The target was a DUF3861 domain-containing protein from Bacteroidota.

Target sequence: MIIKQNMTEKSNKYKIQIQEVELNDGRQSGKSIEFEVENHDDILYLIEQMQNSSRFENKNENTEFIVGLKLFSDVMMRNRNNPLFEEFIPAFRQFMKKLKGK

Starting minibinder sequence: GMFELDDITDPEERKEAQELLDKAEKFRAEKGEEFGITDKDMEDFYSYILFQFMTISPSDAANPEKFDAEKEYKYFRRRYLKQ

Here is the predicted structure of the unmutated complex.
């Protein structure tokens, strides 16, 4: 029996661009890279919530934190059996418990 | 798994997480054979559900009222389960 699949299964896709602005040797080369990421979460909404919470005093720092967390944790979940993460996962678990405010 | 139910100590959060896991178990009971779901697949699926719940997800995957276990399992299989 052939199971009908939804070939347009919804997910959130983002384009991330890292653009050189000023380098530590004074260059302004203007190089950039961009790549697509997929995430189950509405990352723009999370950025807004994190900025409103003011967990960190700097508004940009709140953005940096949540974006970094969502990108890193998704890569880790997709590669959870990779030995690289074996000793880290228990620490990440404790970190998330603390971050969630409990 | 990466997260377990015992990691959640707040009673209201634990109740919400348990509701998500109960819905996943019901989905396996009703359609597990059709999807070819193994015990290992379900362990990974539970870990995925708790991962979403614990990583501050606003998604339907972390919301008991909106959780659709079959939809979430298909997403989990495509994204996180290497077959």
């Amino acid at each position: 029996m052939i199971i009908k699949q939804n070939m347009t299964e919804k997910s959130n896709k983002y384009k991330i661009q890292i653009q050189e602005v000023e380098l530590n040797d004074g260059r302004q080369s203007g190089k950039s890279i961009e790549f697509e990421v997929e995430n189950h979460d509405d990352i723009l909404y999370l950025i807004e919530q994190m900025q409103n919470s003011s967990r960190f005093e700097n508004k940009n720092e709140n953005t940096e934190f949540i974006v970094g967390l969502k990108l890193f944790s998704d890569v880790m979940m997709r590669n959870r059996n990779n030995p690289l993460f074996e000793e880290f996962i228990p620490a990440f678990r404790q970190f998330m418990k603390k971050l969630k405010g409990k | 798994g990466m997260f377990e139910l015992d990691d959640i100590t707040d009673p209201e959060e634990r109740k919400e997480a348990q509701e998500l896991l109960d819905k996943a178990e019901k989905f396996r009971a009703e359609k597990g054979e059709e999807f070819g779901i193994t015990d290992k697949d379900m362990e990974d699926f539970y870990s995925y559900i708790l991962f979403q719940f614990m990583t501050i997800s606003p998604s339907d995957a972390a919301n008991p009222e909106k959780f659709d276990a079959e939809k979430e399992y298909k997403y989990f299989r495509r994204r996180y389960l290497k077959q």

All structures and effects on binding were computed, and none was measured by experiment.

## Variant 1

With alanine in place of the binder's Glu13, isoleucine in place of Glu34 and leucine in place of Arg79, predicted binding fell, so the starting design remained the template. The variant could not be placed reliably on the target. Arg79 had formed salt bridges with target Glu38 and Asp74, which leucine cannot do, making it the likeliest cause.

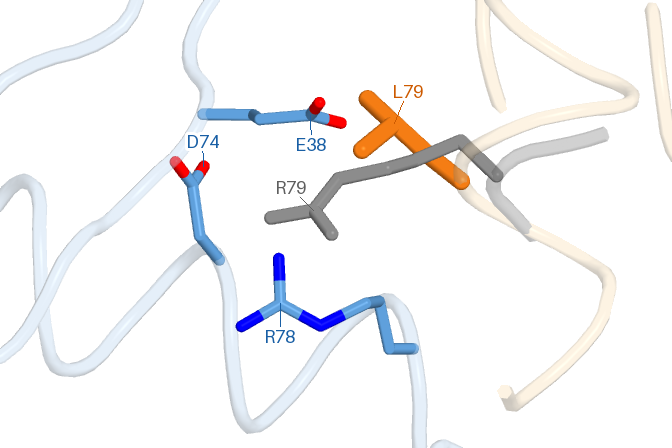
Leucine (orange) in place of binder Arg79 (gray), with target Glu38, Asp74 and Arg78 (blue). Dashes in these pictures mark polar contacts in a single prediction; the discussion ignores those that don't recur across predictions.

## Variant 2

In silico, affinity improved greatly with arginine in place of Gln52, leucine in place of Met54 and phenylalanine in place of Ile56. The isoleucine had touched target Met96 and Leu99; the larger ring also reached Met50, Arg55, Ile66, Leu69 and Lys100, probably filling this largely hydrophobic pocket better. Leu54 traded target Lys97 for Met96, and Arg52 bonded to target His40 and Asp41. Any of the swaps could have contributed, and all went into the new template.

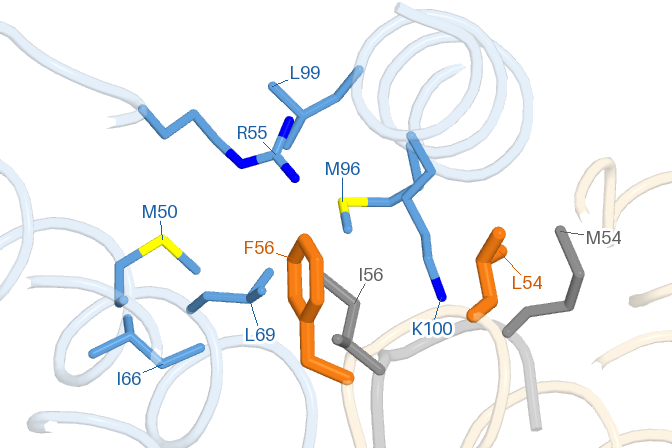
Phenylalanine in place of binder Ile56 and leucine in place of Met54, with target Met50, Ile66, Leu69, Met96 and Leu99.

## Variant 3

Relative to the template, a variant with leucine in place of Asp6, methionine in place of Arg52 and aspartate in place of Phe76 probably bound far worse. Its position on the target was uncertain. Methionine could not keep the salt bridge to target Asp41, but replacing Phe76, which hardly met the target, may instead have disturbed the binder's own fold.

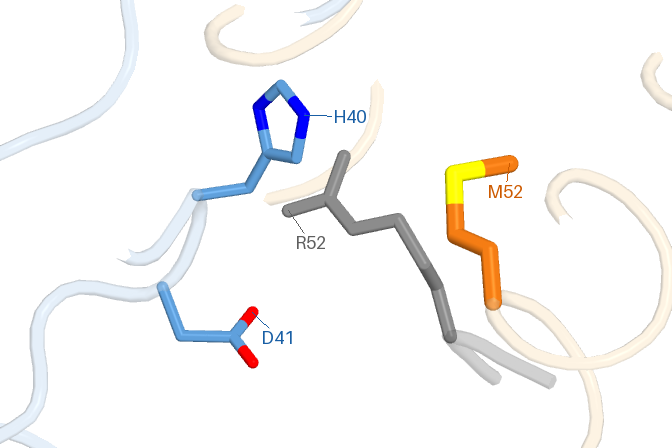
Methionine in place of binder Arg52, with target His40 and Asp41.

## Variant 4

With glutamate in place of Asp6, histidine in place of Ser57 and histidine in place of Arg79, computed binding dropped. His57 lost the serine's hydrogen bond to target Asp41. His79 hydrogen-bonded to target Asp74 and Arg78 but made no salt bridges, suggesting again that these target acids suit a long, positive side chain.

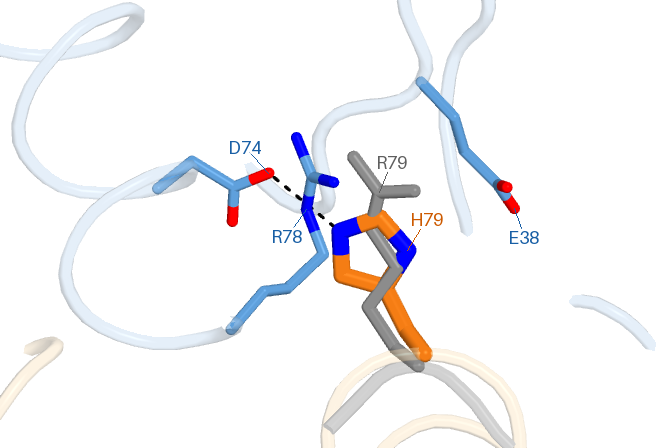
Histidine in place of binder Arg79, with target Glu38, Asp74 and Arg78.

## Variant 5

Modelled affinity declined sharply with tryptophan in place of Phe56, histidine in place of Glu72 and serine in place of Tyr75. The bulkier ring gained target Phe65 but lost Met50, Arg55 and Ile66, perhaps a poorer fit to the pocket. His72 gave up the hydrogen bond to target His40. Ser75 made one there, but could not cover target Glu9, Ser11 and His40 as tyrosine had.

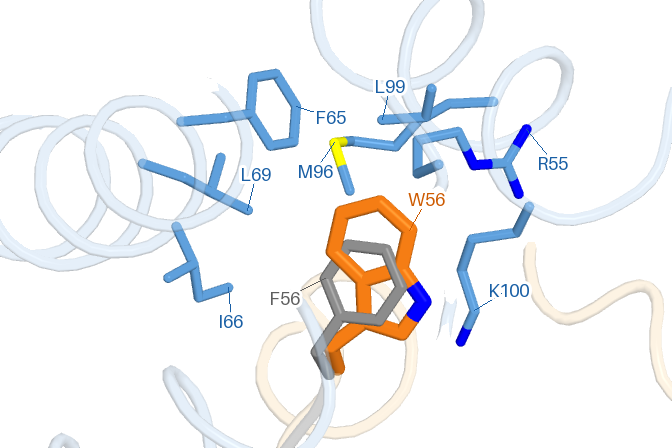
Tryptophan in place of binder Phe56, with target Phe65, Ile66, Leu69, Met96 and Leu99.

## Variant 6

A variant with aspartate in place of Met2, glutamine in place of Glu13 and leucine in place of Tyr80 probably bound much less well than the template. Tyr80 had lain against target Asp74, Met77 and Arg78, hydrogen-bonding to Asp74. Leucine kept only the Met77 contact and a backbone bond to target Arg80. Neutral Gln13 also forfeited a salt bridge to target Lys100, and Asp2 lost touch with target Arg80.

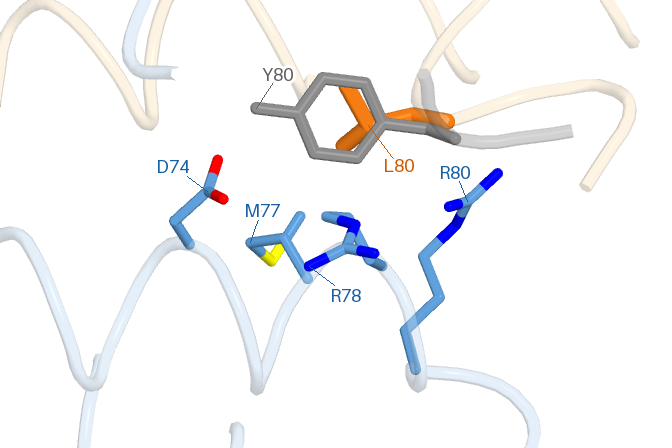
Leucine in place of binder Tyr80, with target Asp74, Met77, Arg78 and Arg80.

## Variant 7

With lysine in place of Glu4, isoleucine in place of Arg77 and aspartate in place of Tyr80, predicted binding fell steeply. Asp80 only grazed target Arg80, and its charge would suit neither Asp74 nor Met77 on the target. Ile77 picked up target Thr8, but the binder shifted, and its Phe56 slipped away from target Met50.

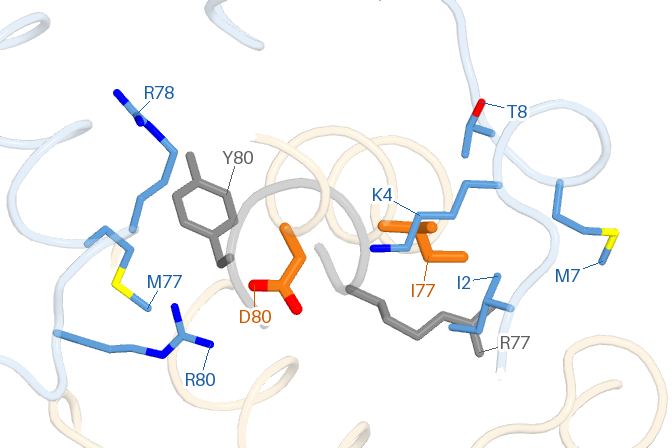
Aspartate in place of binder Tyr80 and isoleucine in place of Arg77, with target Thr8, Met77, Arg78 and Arg80.

## Variant 8

In silico, affinity rose with tryptophan in place of Tyr48, asparagine in place of Pro58 and serine in place of Lys71. Proline had rested against target Asp41, Tyr45 and Leu46. Asparagine, which unlike proline has a backbone NH, hydrogen-bonded through its main chain to Asp41 and also bonded to the backbone of target Asp42. Trp48 settled against target His40, while Ser71 stayed peripheral. The new bonds and ring contact plausibly shared the credit, and this became the template.

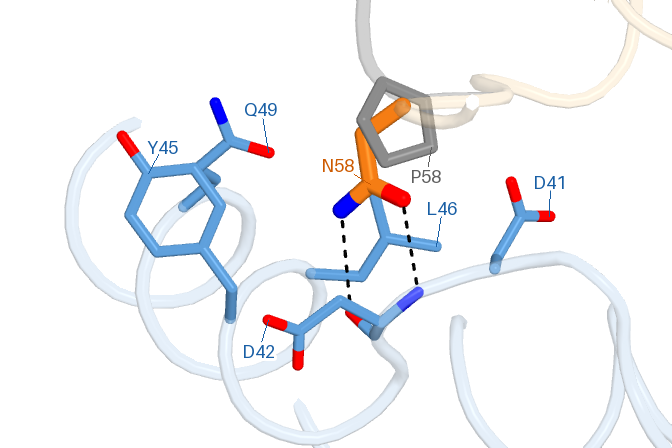
Asparagine in place of binder Pro58, with target Asp41, Asp42, Tyr45 and Leu46.

## Variant 9

Against the new template, a variant with leucine in place of Phe56, tyrosine in place of Ala61 and valine in place of Tyr80 probably bound far more weakly. Leu56 no longer reached target Met50, Arg55, Leu69 or Leu99, and Val80 kept only its backbone bond to target Arg80. Tyr61 gained target His40, apparently too little to offset the loss of both aromatic anchors.

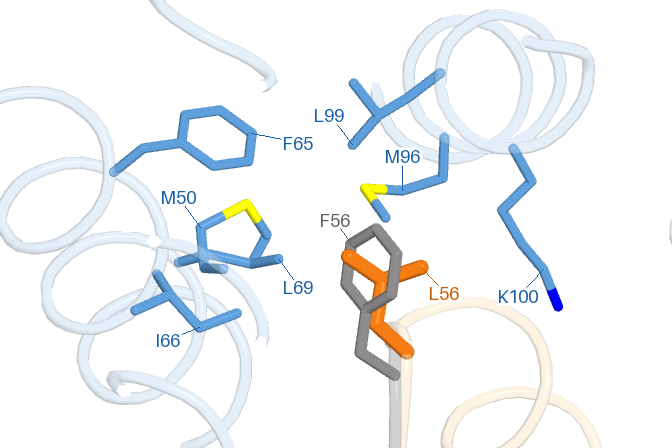
Leucine in place of binder Phe56, with target Met50, Ile66, Leu69, Met96 and Leu99.

## Variant 10

With aspartate in place of Glu4, glutamate in place of Arg52 and alanine in place of Phe53, predicted binding rose, and the variant became the template. The contacts explained this poorly, since Glu52 exchanged a salt bridge with target Asp41 for a like-charge approach. Removing arginine from near target Lys70 may have helped, as may a new backbone bond from binder Leu54 to target Lys100. Ala53 kept its own backbone bond to Lys100, which needed no ring.

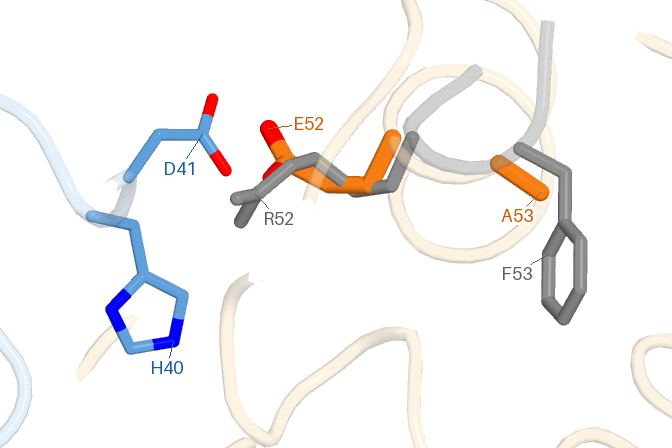
Glutamate in place of binder Arg52 and alanine in place of Phe53, with target His40 and Asp41.

## Variant 11

Computed affinity was on par with the template's with glutamate in place of Asp6, leucine in place of Asp44 and threonine in place of Lys66. Leu44 replaced a salt bridge to target Arg80 with nonpolar contact, while the other swaps lay at or beyond the interface's edge. New salt bridges, from binder Asp4 to target Arg93 and binder Arg78 to target Glu9, may have compensated. The template was kept.

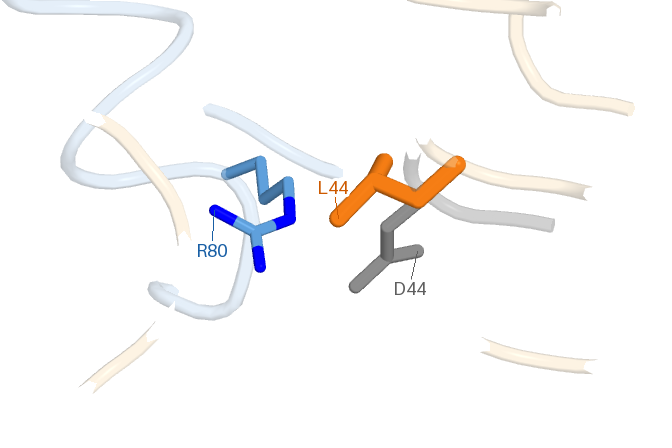
Leucine in place of binder Asp44, with target Arg80.

## Variant 12

A variant with serine in place of Asp4, lysine in place of Leu54 and phenylalanine in place of Tyr80 probably bound far worse than the template. Phe80 preserved the ring contacts but lacked the hydroxyl to bond with target Asp74. Lys54 lost its hold on target Met96 and Lys100 and brought positive charge near target Lys97 and Lys100, so the missing hydroxyl could not be blamed alone.

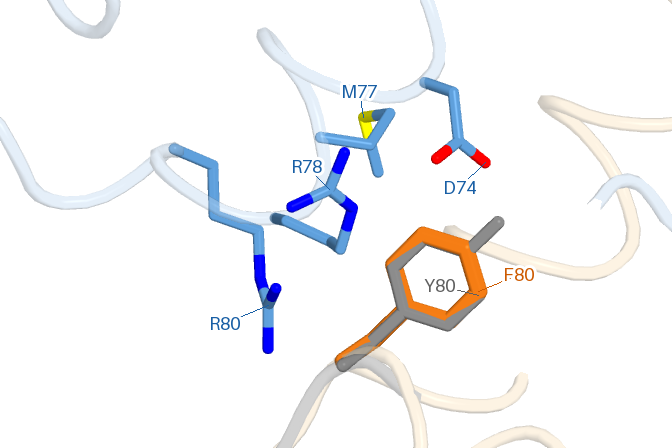
Phenylalanine in place of binder Tyr80, with target Asp74, Met77, Arg78 and Arg80.

## Variant 13

With methionine in place of Glu13, tryptophan in place of Phe51 and methionine in place of Leu54, modelled binding fell. Trp51 added target Met76 and Phe92 to its contacts with Ser73 and Met77, but binder Phe3 lost target Met77 and Ile89, possibly through crowding. Met13 and Met54 both touched target Lys100, without the former salt bridge and backbone bond.

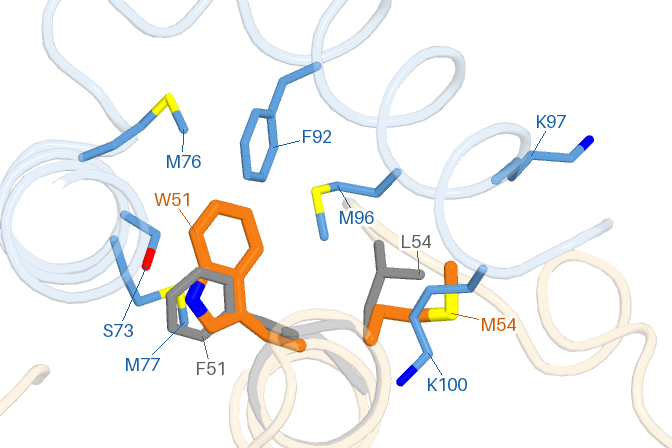
Tryptophan in place of binder Phe51 and methionine in place of Leu54, with target Ser73, Met76, Met77, Phe92, Met96 and Lys100.

## Variant 14

In silico, affinity declined markedly with leucine in place of Lys40, glutamine in place of Ser59 and phenylalanine in place of Tyr75. Phe75 still covered target Ser11 and His40 and added Lys10, and Leu40 lay off the interface. The clearer loss was at Gln59, which gave up the serine's contact with target His40 and backbone bond to Asp41, perhaps because this loop position needed a small residue.

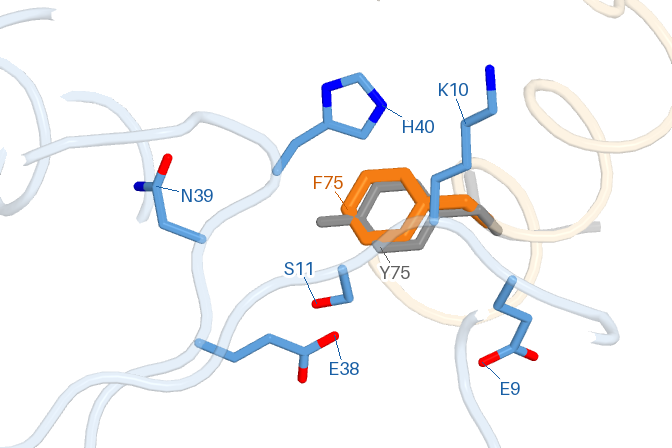
Phenylalanine in place of binder Tyr75, with target Lys10, Ser11 and His40.

## Variant 15

Relative to the template, a variant with glutamine in place of Phe51, leucine in place of Lys74 and glutamate in place of Phe76 probably bound much worse. No dependable arrangement of the complex emerged. Polar glutamine would be a poor partner for target Met77, and Phe76 had again been replaced by an acid, possibly at a cost to the fold.

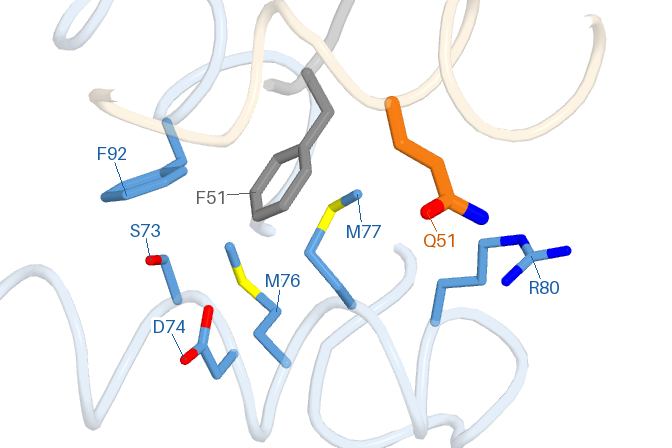
Glutamine in place of binder Phe51, with target Ser73, Met76, Met77 and Phe92.

## Variant 16

With aspartate in place of Asn58, asparagine in place of Asp60 and serine in place of Ala61, predicted binding weakened. Asp58 kept the asparagine's hydrogen bonds but set a negative charge beside target Asp41 and Asp42. Asn60 lost a salt bridge to target Lys10, while Ser61 changed little. Both changes of charge probably hurt.

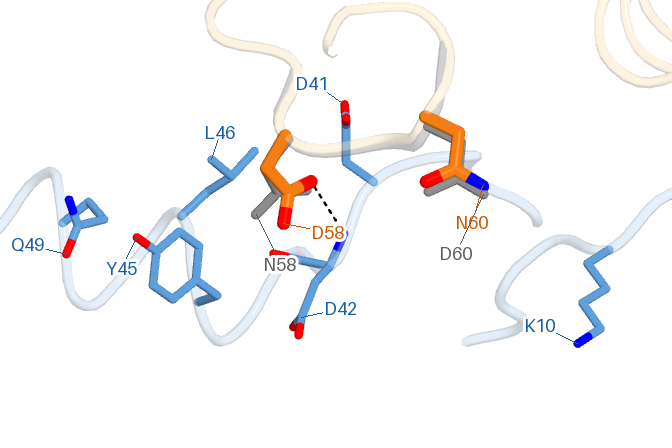
Aspartate in place of binder Asn58 and asparagine in place of Asp60, with target Lys10, Asp41 and Asp42.

## Variant 17

Computed affinity dropped far below the template's with tyrosine in place of Phe3, methionine in place of Phe51 and arginine in place of Tyr75. Tyr3 lost target Met77 and Phe92, and Met51 traded target Ser73 and Met77 for Phe92, probably leaving this hydrophobic patch poorly covered. Arg75 hydrogen-bonded to target His40 and the backbone of Glu9 and Lys10, but binder Glu72 lost its own bond to His40.

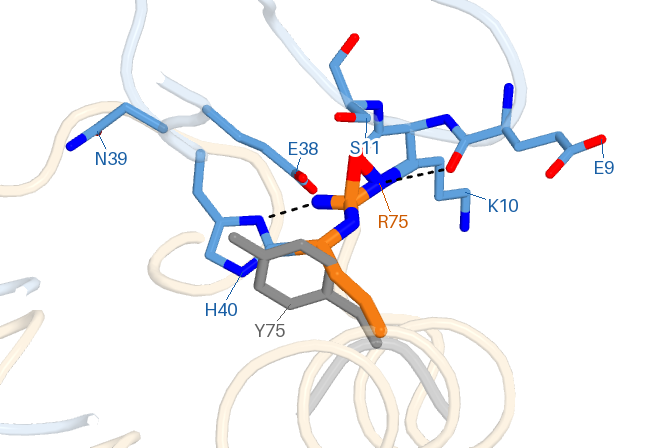
Arginine in place of binder Tyr75, with target Glu9, Lys10, Ser11 and His40.

## What the target wanted

The best design was variant 10, which also carried the swaps from variants 2 and 8, apart from Arg52. Its interface was modelled confidently, and it was predicted to bind far better than the start.

Final sequence: GMFDLDDITDPEERKEAQELLDKAEKFRAEKGEEFGITDKDMEDFYSWILFEALTFSNSDAANPEKFDAESEYKYFRRRYLKQ

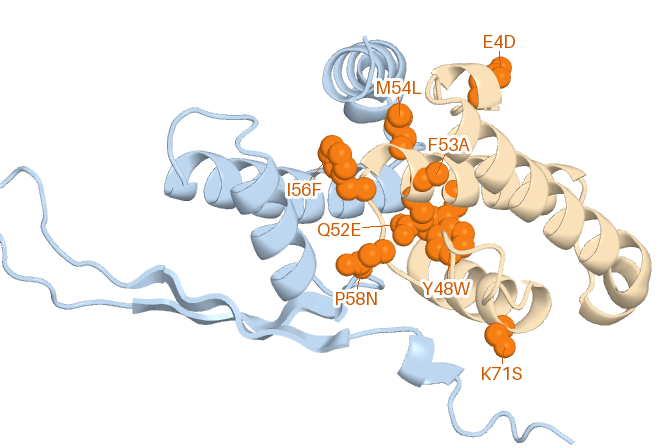
The final complex, with the target pale blue, the binder pale orange and side chains that differ from the start as orange spheres.

Because swaps always came in groups, each position's preference was an inference. The predictions favored phenylalanine at binder position 56, in the pocket of target Met50, Ile66, Leu69, Met96 and Leu99, with Leu54 alongside. They also favored binder Phe3 and Phe51 over target Met77, and Tyr80 offering both a ring and a hydrogen bond to target Asp74.

Around target His40, Asp41 and Asp42, they favored binder Trp48 and Tyr75, with small, neutral polar residues at 57 to 59. Useful charges appeared to be binder Arg79 facing target Glu38 and Asp74, Glu13 facing target Lys100, and Asp60 facing target Lys10. Binder positions 44, 52 and 53 seemed more tolerant.

The predictions argued against enlarging or shrinking the rings at binder positions 51 and 56, replacing Tyr75 or Tyr80, and putting lysine at 54 or an acid at 58 or 76.